# Reading an antibody interface with a Streptomyces acyl carrier protein

The starting design is an antibody Fv whose loops rest against a largely helical site on an acyl carrier protein from Streptomyces. All structures and binding effects described here come from computer prediction, not from experiment.

Target: MTASDLDHGNPAPRTAGSSPDEVRAWLIDCVAEHVRLPAEEIAPETPLAAYGLDSITAVSISIRIEDHFAITLDANAMWDHPTVAALAEMLSGRLLSAA

Starting design: VH: QVQLPESGPRLVKPSETLSLTCSVSGELTGSDGGNWTWIRQHPGKGLEWIGNIYHRGKKLYSPSLKTRLTISIDTSKNQFYLRLNSATAADTAVYYCARLDQRPPDDESQYLLMDVWGQGTTVTVSS VL: DIVMTQSPLSLPVTPGEPASISCRSSQSLYNFFGLYNLDWYLQKPGQSPQLLIYLASNRLSGVPDRFSGSGSGTYFTLKISRVEAEDVGVYYCMQDVHFPPTFGQGTKVEIK

This is the structural model for those sequences.
């Protein structure tokens, strides 16, 4: 894990609300790290399952999302929002409402 | 060494809640509480995945059961729970809990393997 | 949900003979990284399932080398090179590539 020490302690990290582009960029980097691809190979509209996303990897990503954005995701969230684009849209809506 | 006895009522009436407990014996001392799964086996049929609970309390539920299903853990008691509301005859099965053992990450991805299973408990849903 | 179809459903064997069990999935289990999260379990009579093979071909520690798994795409095989009396039971394949995880219907292996 190359970046784990930099992401945590769940500080109030973006209570000012990350822009939709920043949320999407962060998600691309997070997914790329977990599926071990370069970030440029993560297409926002491609189903995450196409990158070999198994259950434990999806859980790991969901924990990173919760810690980074200071939110709680529902069960099965990574399958209810199965693309980077869908996740980013859901997260941006949640963050805007919290602002 | 790790043992996973399941317990709970063996007869459940239709529309009532099916509740089971998996007690983790032997050892579970990790700070994260481990990863656990529920599986059921219908009479004369194969196996069906119900749901998982992971470290940090993250959960995955079978989509077909999600609206009726709650899985939880009490780490102070080393107990792992299943609740299935609005039981029907289709919920009659042998219920197993199992450990999801995390494979060392010298592969491309981590794997969770159901390497230790409880002995199973039969639940019948009948009026 | 992915349907996993096993063949044969019943497989009587003579001790010392080979046995072969197939598992076919309704969709490819090939992911982008070339990994197949396809596992094989044995449920001996009166017992809980036990894991034998993971990722299509890897034996779990302690599983005898007479068990081997292979396959790709939609078609996977478990082979027992020389069946022993302790190998009787029902064999299941399971996939966890396409959520939710699903099992095959089982293959009952029994000694003639």
């Amino acid at each position: 894990m190359t970046a784990s020490d930099l992401d945590h302690g769940n500080p109030a990290p973006r209570t000012a609300g990350s822009s939709p582009d920043e949320v999407r960029a962060w998600l691309i980097d997070c997914v790329a790290e977990h599926v071990r691809l370069p970030a440029e190979e993560i297409a926002p509209e491609t189903p995450l399952a196409a990158y070999g996303l198994d259950s434990i990897t999806a859980v790991s990503i969901s924990i990173r999302i919760e810690d980074h954005f200071a939110i709680t995701l529902d069960a099965n969230a990574m399958w209810d929002h199965p693309t980077v684009a869908a996740l980013a849209e859901m997260l941006s809506g949640r963050l805007l409402s919290a602002a | 060494q790790v043992q996973l006895p399941e317990s709970g009522p063996r007869l459940v009436k239709p529309s009532e809640t099916l509740s089971l407990t998996c007690s983790v014996s032997g050892e579970l001392t990790g700070s994260d509480g481990g990863n656990w799964t529920w599986i059921r086996q219908h009479p004369g049929k194969g196996l069906e995945w119900i749901g998982n609970i992971y470290h940090r309390g993250k959960k995955l539920y079978s989509p077909s059961l999600k609206t009726r299903l709650t899985i939880s853990i009490d780490t102070s008691k080393n107990q792992f729970y299943l609740r299935l509301n609005s039981a029907t005859a289709a919920d009659t099965a042998v219920y197993y809990c199992a450990r999801l053992d995390q494979r060392p990450p010298d592969d491309e991805s981590q794997y969770l393997l159901m390497d230790v299973w409880g002995q199973g408990t039969t639940v019948t849903v009948s009026s | 949900d992915i349907v996993m179809t096993q063949s044969p459903l019943s497989l009587p064997v003579t001790p010392g003979e080979p046995a072969s069990i197939s598992c076919r999935s309704s969709q490819s289990l090939y992911n982008f990284f070339g990994l197949y999260n396809l596992d094989w379990y044995l449920q001996k009579p009166g017992q809980s399932p036990q894991l034998l093979i993971y990722l299509a071909s890897n034996r779990l520690s302690g599983v005898p080398d007479r068990f081997s798994g292979s396959g790709s795409g939609t078609y996977f095989t478990l082979k027992i090179s020389r069946v022993e009396a302790e190998d009787v039971g029902v064999y299941y394949c399971m996939q966890d590539v396409h959520f939710p995880p699903t099992f095959g219907q089982g293959t009952k292996v029994e000694i003639k």

Numbering runs sequentially along each chain. Binder residues are marked heavy or light, and all others belong to the target.

In CDR-H2, heavy Tyr54 and Leu60 cover a mostly hydrophobic patch formed by Ser55, Ile56, Val59 and Trp79, while heavy Tyr61 meets Ala75 and Asn76. Heavy Arg56, Lys58 and Lys66 form salt bridges with Asp67, Glu66 and Asp80, respectively, and heavy Leu112 rests on Ile56. Light Phe32 lies against Leu37 and Tyr51, light Phe33 against Val35, and light Phe99 against Asn76 and Trp79.

Each variant is compared with the working design, the best so far.

## Heavy Tyr54Lys and heavy Leu112Pro

With these mutations, is predicted binding tightened or loosened?

Result: Greatly loosened, by the look of it. Heavy Tyr54 covers Ile56 and Val59, and heavy Leu112 also meets Ile56, but the variant cannot be placed reliably. A charge beside hydrophobic residues and a backbone-constraining proline are both plausible culprits.

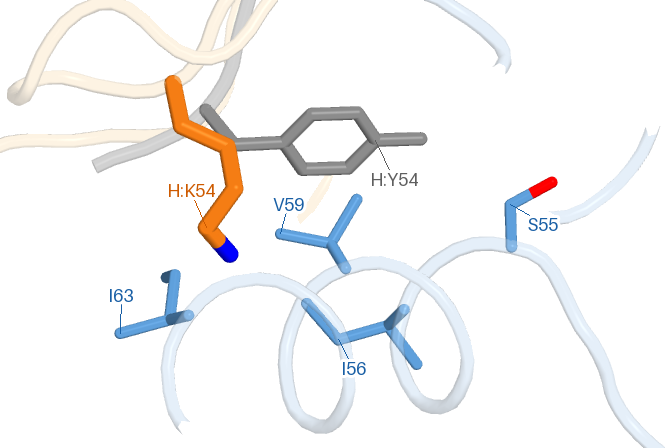
Heavy Tyr54Lys, overlaid on the earlier pose near Ile56 and Val59, with the old side chain gray, the new one orange and target residues blue. The close-ups each come from a single predicted structure, whose polar contacts are dashed; only those that persist from model to model count as bonds in the text.

## Heavy Tyr54Glu

Is this variant expected to bind more or less avidly than the working design?

Result: Far less avidly, in the prediction. No dependable binding pose emerges. This lone mutation suggests that a carboxylate is a poor substitute for a ring against Ile56 and Val59.

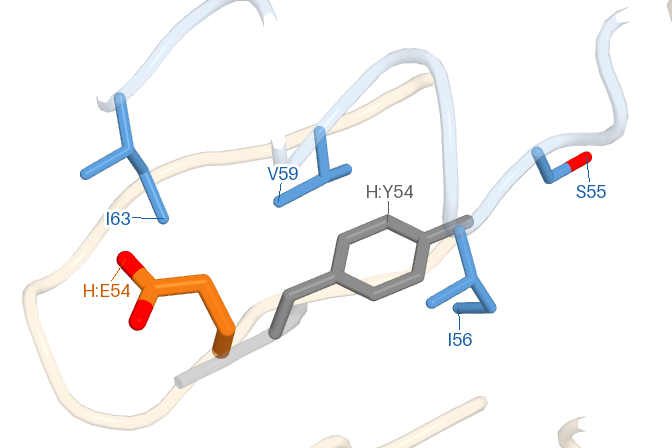
Heavy Tyr54Glu with Ser55, Ile56, Val59 and Ile63.

## Heavy Tyr54Asp and heavy Gln110Asn

Any predicted binding penalty from this pair?

Result: Yes, a large one. The ring on Ile56 and Val59 is gone, and the pose is again uncertain. Heavy Gln110 only grazes Asp54 and Ile56 beforehand, so the new acid is the likelier cause, though neither mutation is isolated.

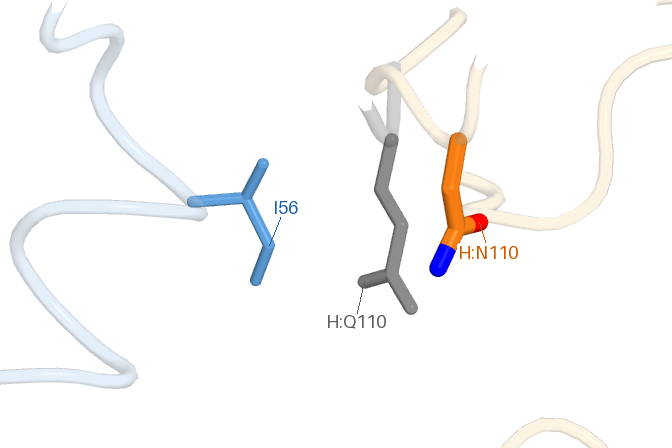
Heavy Gln110Asn, overlaid on the earlier pose beside Ile56.

## Heavy Tyr54Ser and heavy Leu60Ile

Would these mutations likely compromise the binder's hold?

Result: Yes, the predicted hold weakens severely. Heavy Ile60 keeps leucine's contacts with Ser55, Val59 and Trp79, but heavy Ser54 leaves Ile56 and merely brushes Val59 and Ile63. Light Asp96 also comes near the like-charged Asp54. Serine is probably too small to replace the ring.

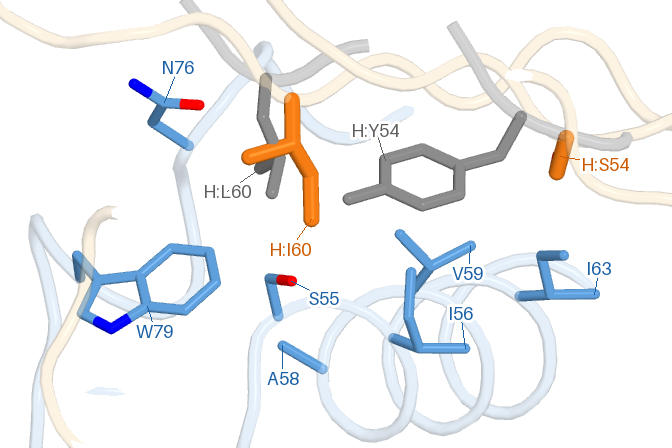
Heavy Tyr54Ser and Leu60Ile with Ser55, Ile56, Val59 and Trp79.

## Light Phe33Tyr

Would you keep this variant or drop it?

Result: Keep it; predicted binding improves, and it becomes the working design. The ring moves from Val35 to Arg36, and light Phe32 gains contact with Gly52. Tyrosine's hydroxyl may suit the more polar surroundings of arginine, although no hydrogen bond appears.

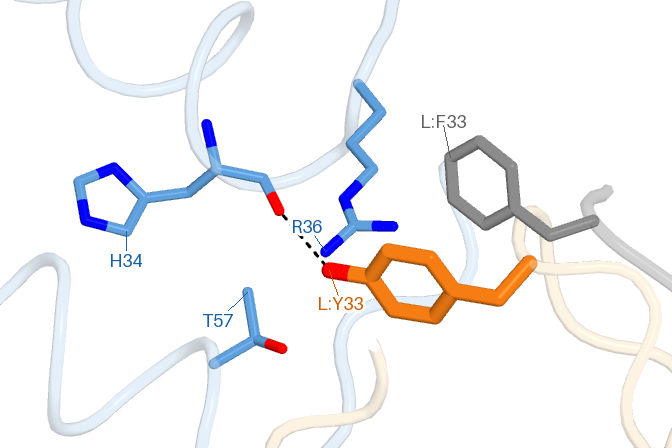
Light Phe33Tyr with His34, Arg36 and Thr57, the earlier binder overlaid on the variant's pose.

## Heavy Gln110Leu

Following this mutation, how does predicted binding compare with the working design's?

Result: It is worse. Leucine nestles against Ile56, which glutamine only skims. That looks favorable, so the contacts do not explain the loss.

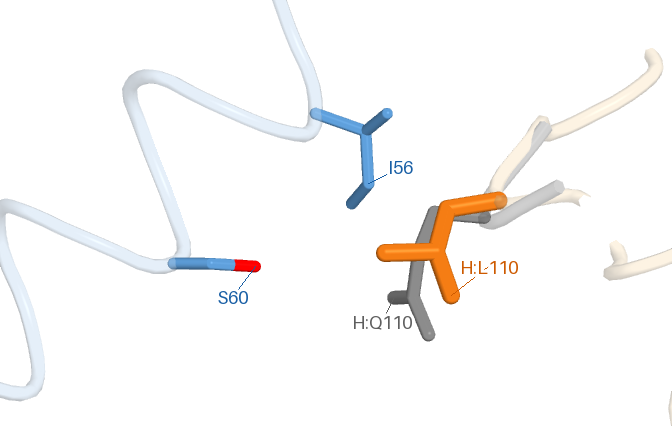
Heavy Gln110Leu with Ile56 and Ser60.

## Heavy Leu60Val and light Phe32Gln

Does this pair tighten or loosen modelled binding?

Result: It appears to tighten it, and both mutations join light Tyr33 in the working design. Light Phe32 leans on Tyr51 and Gly52, whereas glutamine contacts Val35 and Thr57 and hydrogen-bonds to Thr57 and to the side chain and backbone of Asp54. Its own backbone bonds to that of Gly52.

Heavy Val60 keeps Trp79 but gives up Ser55 and Val59, and heavy Lys58 loses a hydrogen bond to the Leu73 backbone. An amide plausibly suits this polar loop, but the gain belongs to the pair.

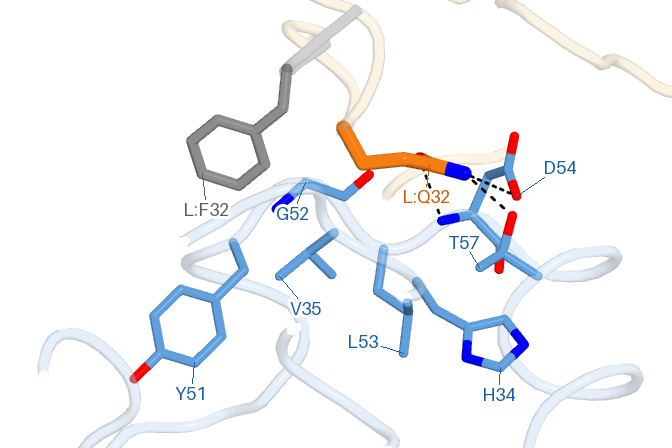
Light Phe32Gln with Val35, Tyr51, Gly52, Asp54 and Thr57.

## Heavy Lys58Leu and heavy Pro104Thr

Should this variant bind more or less avidly?

Result: About equally avidly, as modelled, so it is not adopted. Heavy Leu58 retains Val59 and adds Ser62, but loses Ile63 and the Glu66 salt bridge. Heavy position 104 makes no lasting contact either way. A new backbone hydrogen bond between heavy Lys59 and Asn76 may help compensate.

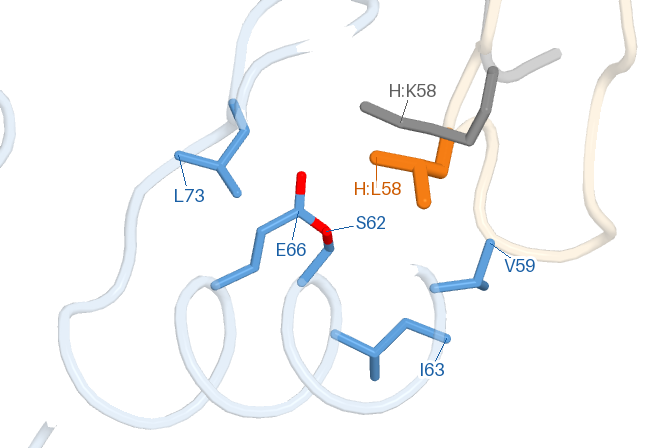
Heavy Lys58Leu with Val59, Ser62, Ile63 and Glu66.

## Light Asn31Tyr and light Phe99Tyr

Do these mutations carry a predicted binding penalty?

Result: Yes, a steep one. Light Tyr31 hydrogen-bonds to Asp54, which asparagine only grazes, and light Tyr99 stays on Trp79 while bonding to Asn76. However, light Gln32 loses Val35 and its bonds to the Gly52 and Asp54 backbones. A bulky neighbor may disturb it, though either tyrosine could be responsible.

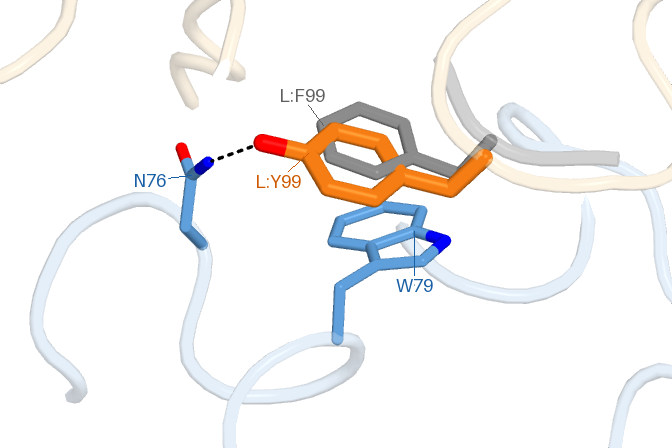
Light Phe99Tyr with Asn76 and Trp79.

## Heavy Tyr54Phe and heavy Lys58Leu

Is this pair likely to compromise the hold on the target?

Result: Unlikely; the predicted hold stays about the same, and the working design stands. Heavy Phe54 keeps Val59 but leaves Ile56, which heavy Ser109 now contacts. Heavy Leu58 again trades Ile63 and Glu66 for Ser62. Given the earlier substitutions at heavy position 54, the ring seems to matter more than its hydroxyl.

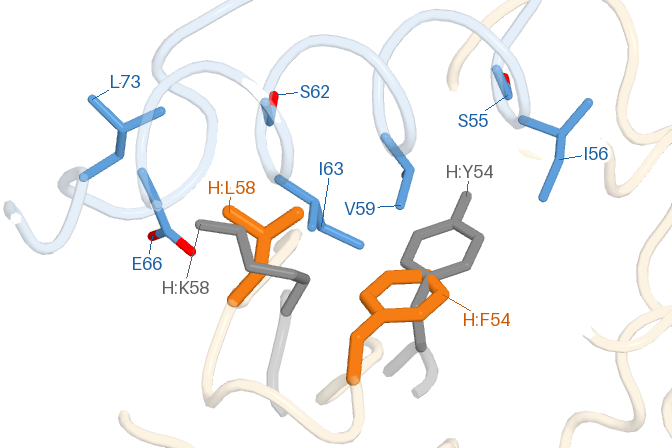
Heavy Tyr54Phe and Lys58Leu with Ile56, Val59, Ser62 and Glu66.

## Heavy Tyr61Trp and light Tyr33Phe

Keep this variant or drop it?

Result: Drop it; predicted binding suffers badly. Heavy Trp61 preserves the Ala75 contact and backbone bond to Asn76, and light Phe33 stays on Arg36, but light Gln32 loses its bonds to Gly52 and Asp54. The loss fits the earlier preference for light Tyr33, although tryptophan's bulk may contribute.

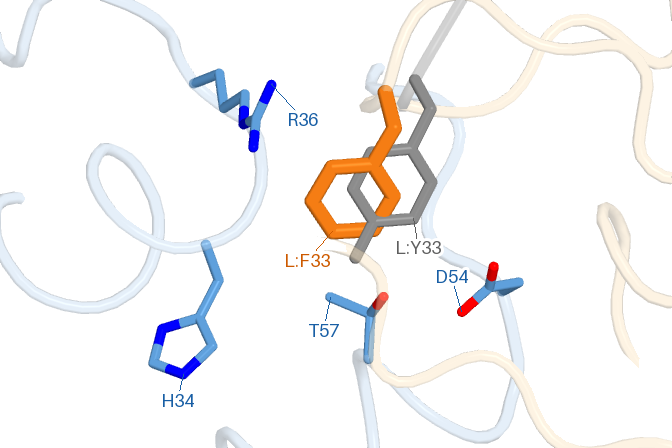
Light Tyr33Phe with His34, Arg36, Asp54 and Thr57.

## Light Asp96Arg

How does the binder compare with the working design after this mutation?

Result: It is predicted to bind worse. Aspartate hydrogen-bonds to Ser55, while arginine forms a salt bridge with Asp54, contacts Ile56 and bonds to Thr57 and, through its backbone, Ser55. But the pose shifts, separating heavy Tyr61 from Ala75 and Asn76. The local gains apparently cost more elsewhere.

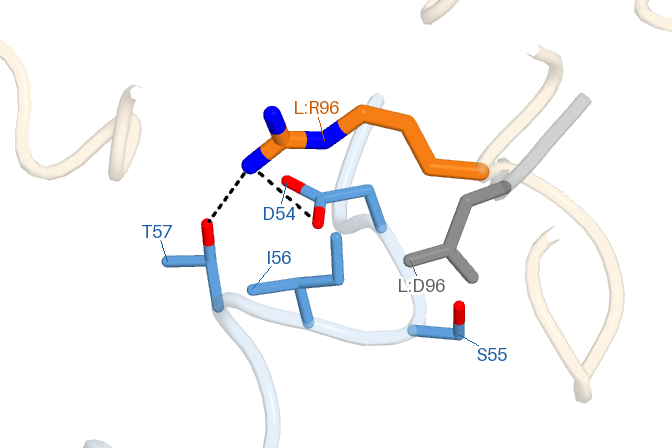
Light Asp96Arg with Asp54, Ser55, Ile56 and Thr57.

## Heavy Arg56Lys and heavy Lys58Leu

With these mutations, is computed binding tightened or loosened?

Result: Seemingly neither, so neither is carried forward. Heavy Lys56 keeps the Asp67 salt bridge but loses Ile63, and heavy Leu58 again sits on Val59 and Ser62, without the Glu66 bridge. Either positive side chain appears adequate opposite Asp67.

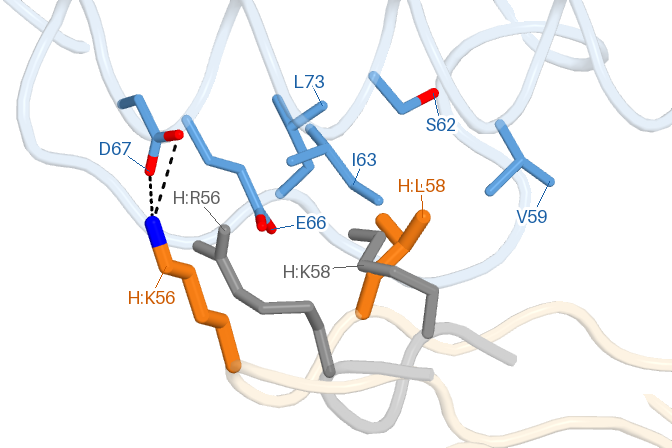
Heavy Arg56Lys and Lys58Leu with Val59, Ile63, Glu66 and Asp67.

## Heavy Glu108Pro

Would you expect more or less avid binding?

Result: Predicted binding is about equal, and the working design stays. Glutamate in CDR-H3 lies against Arg36 and forms a salt bridge, whereas proline makes no stable contact. The bridge may contribute little because water competes for both charges.

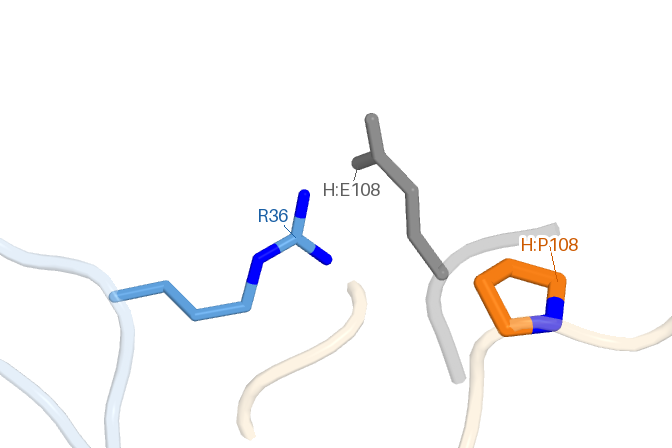
Heavy Glu108Pro with Arg36.

## Heavy Leu112Thr

Any modelled binding penalty here?

Result: None to speak of, and no bonus either, so leucine stays. Threonine still contacts Ile56, and heavy Lys58 regains its bond to the Leu73 backbone. Light Gln32 loses its bonds to Gly52 and Asp54, so losing these cannot alone account for the earlier large declines.

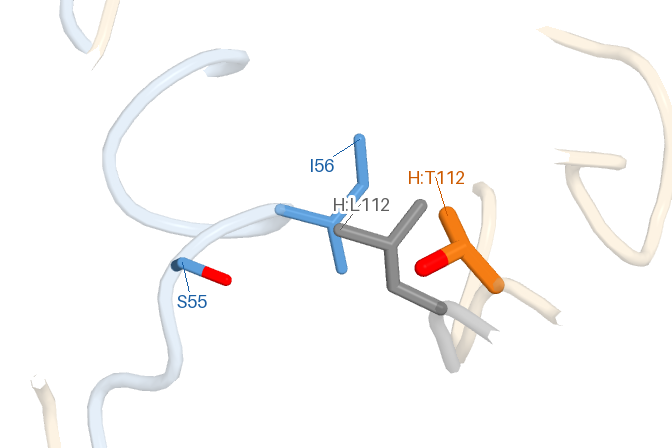
Heavy Leu112Thr with Ser55 and Ile56.

## The resulting design

The best design overall carries heavy Leu60Val, light Phe32Gln and light Phe33Tyr. It is predicted to bind better than the starting design, with moderate confidence in the interface.

Final design: VH: QVQLPESGPRLVKPSETLSLTCSVSGELTGSDGGNWTWIRQHPGKGLEWIGNIYHRGKKVYSPSLKTRLTISIDTSKNQFYLRLNSATAADTAVYYCARLDQRPPDDESQYLLMDVWGQGTTVTVSS VL: DIVMTQSPLSLPVTPGEPASISCRSSQSLYNQYGLYNLDWYLQKPGQSPQLLIYLASNRLSGVPDRFSGSGSGTYFTLKISRVEAEDVGVYYCMQDVHFPPTFGQGTKVEIK

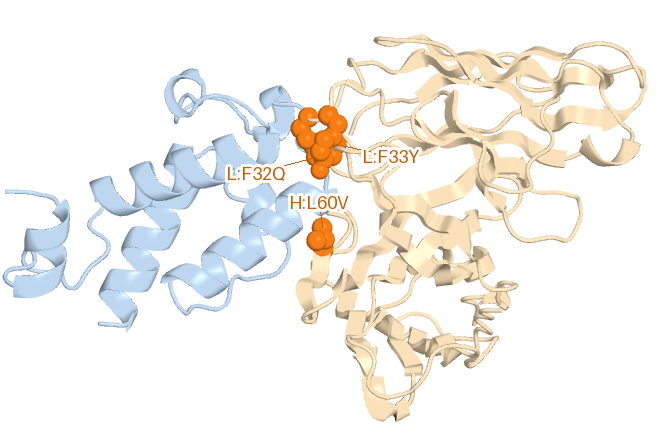
The whole final complex, with the target pale blue, the binder pale orange and side chains that differ from the start as orange spheres.

## What this target wants

The predictions favor an aromatic ring at heavy position 54, over the Ile56 and Val59 patch; every variant with a charged or small residue there fares far worse. They favor tyrosine at light position 33 beside Arg36 and, as a pair, glutamine at light position 32 by the Gly52 to Thr57 stretch with valine at heavy position 60 against Trp79. Light Phe99 on Trp79 and heavy Tyr61 by Ala75 and Asn76 are best retained, though each changes only alongside another mutation.

Arginine or lysine at heavy position 56 suits Asp67. The salt bridges to Glu66 and Arg36 appear dispensable, and heavy position 112 accepts leucine or threonine against Ile56.

The predictions disfavor leucine at heavy position 110, arginine at light position 96, and tyrosines at light positions 31 and 99 together. All of these add local contacts yet weaken modelled binding, so judge each new contact by how the whole interface fares.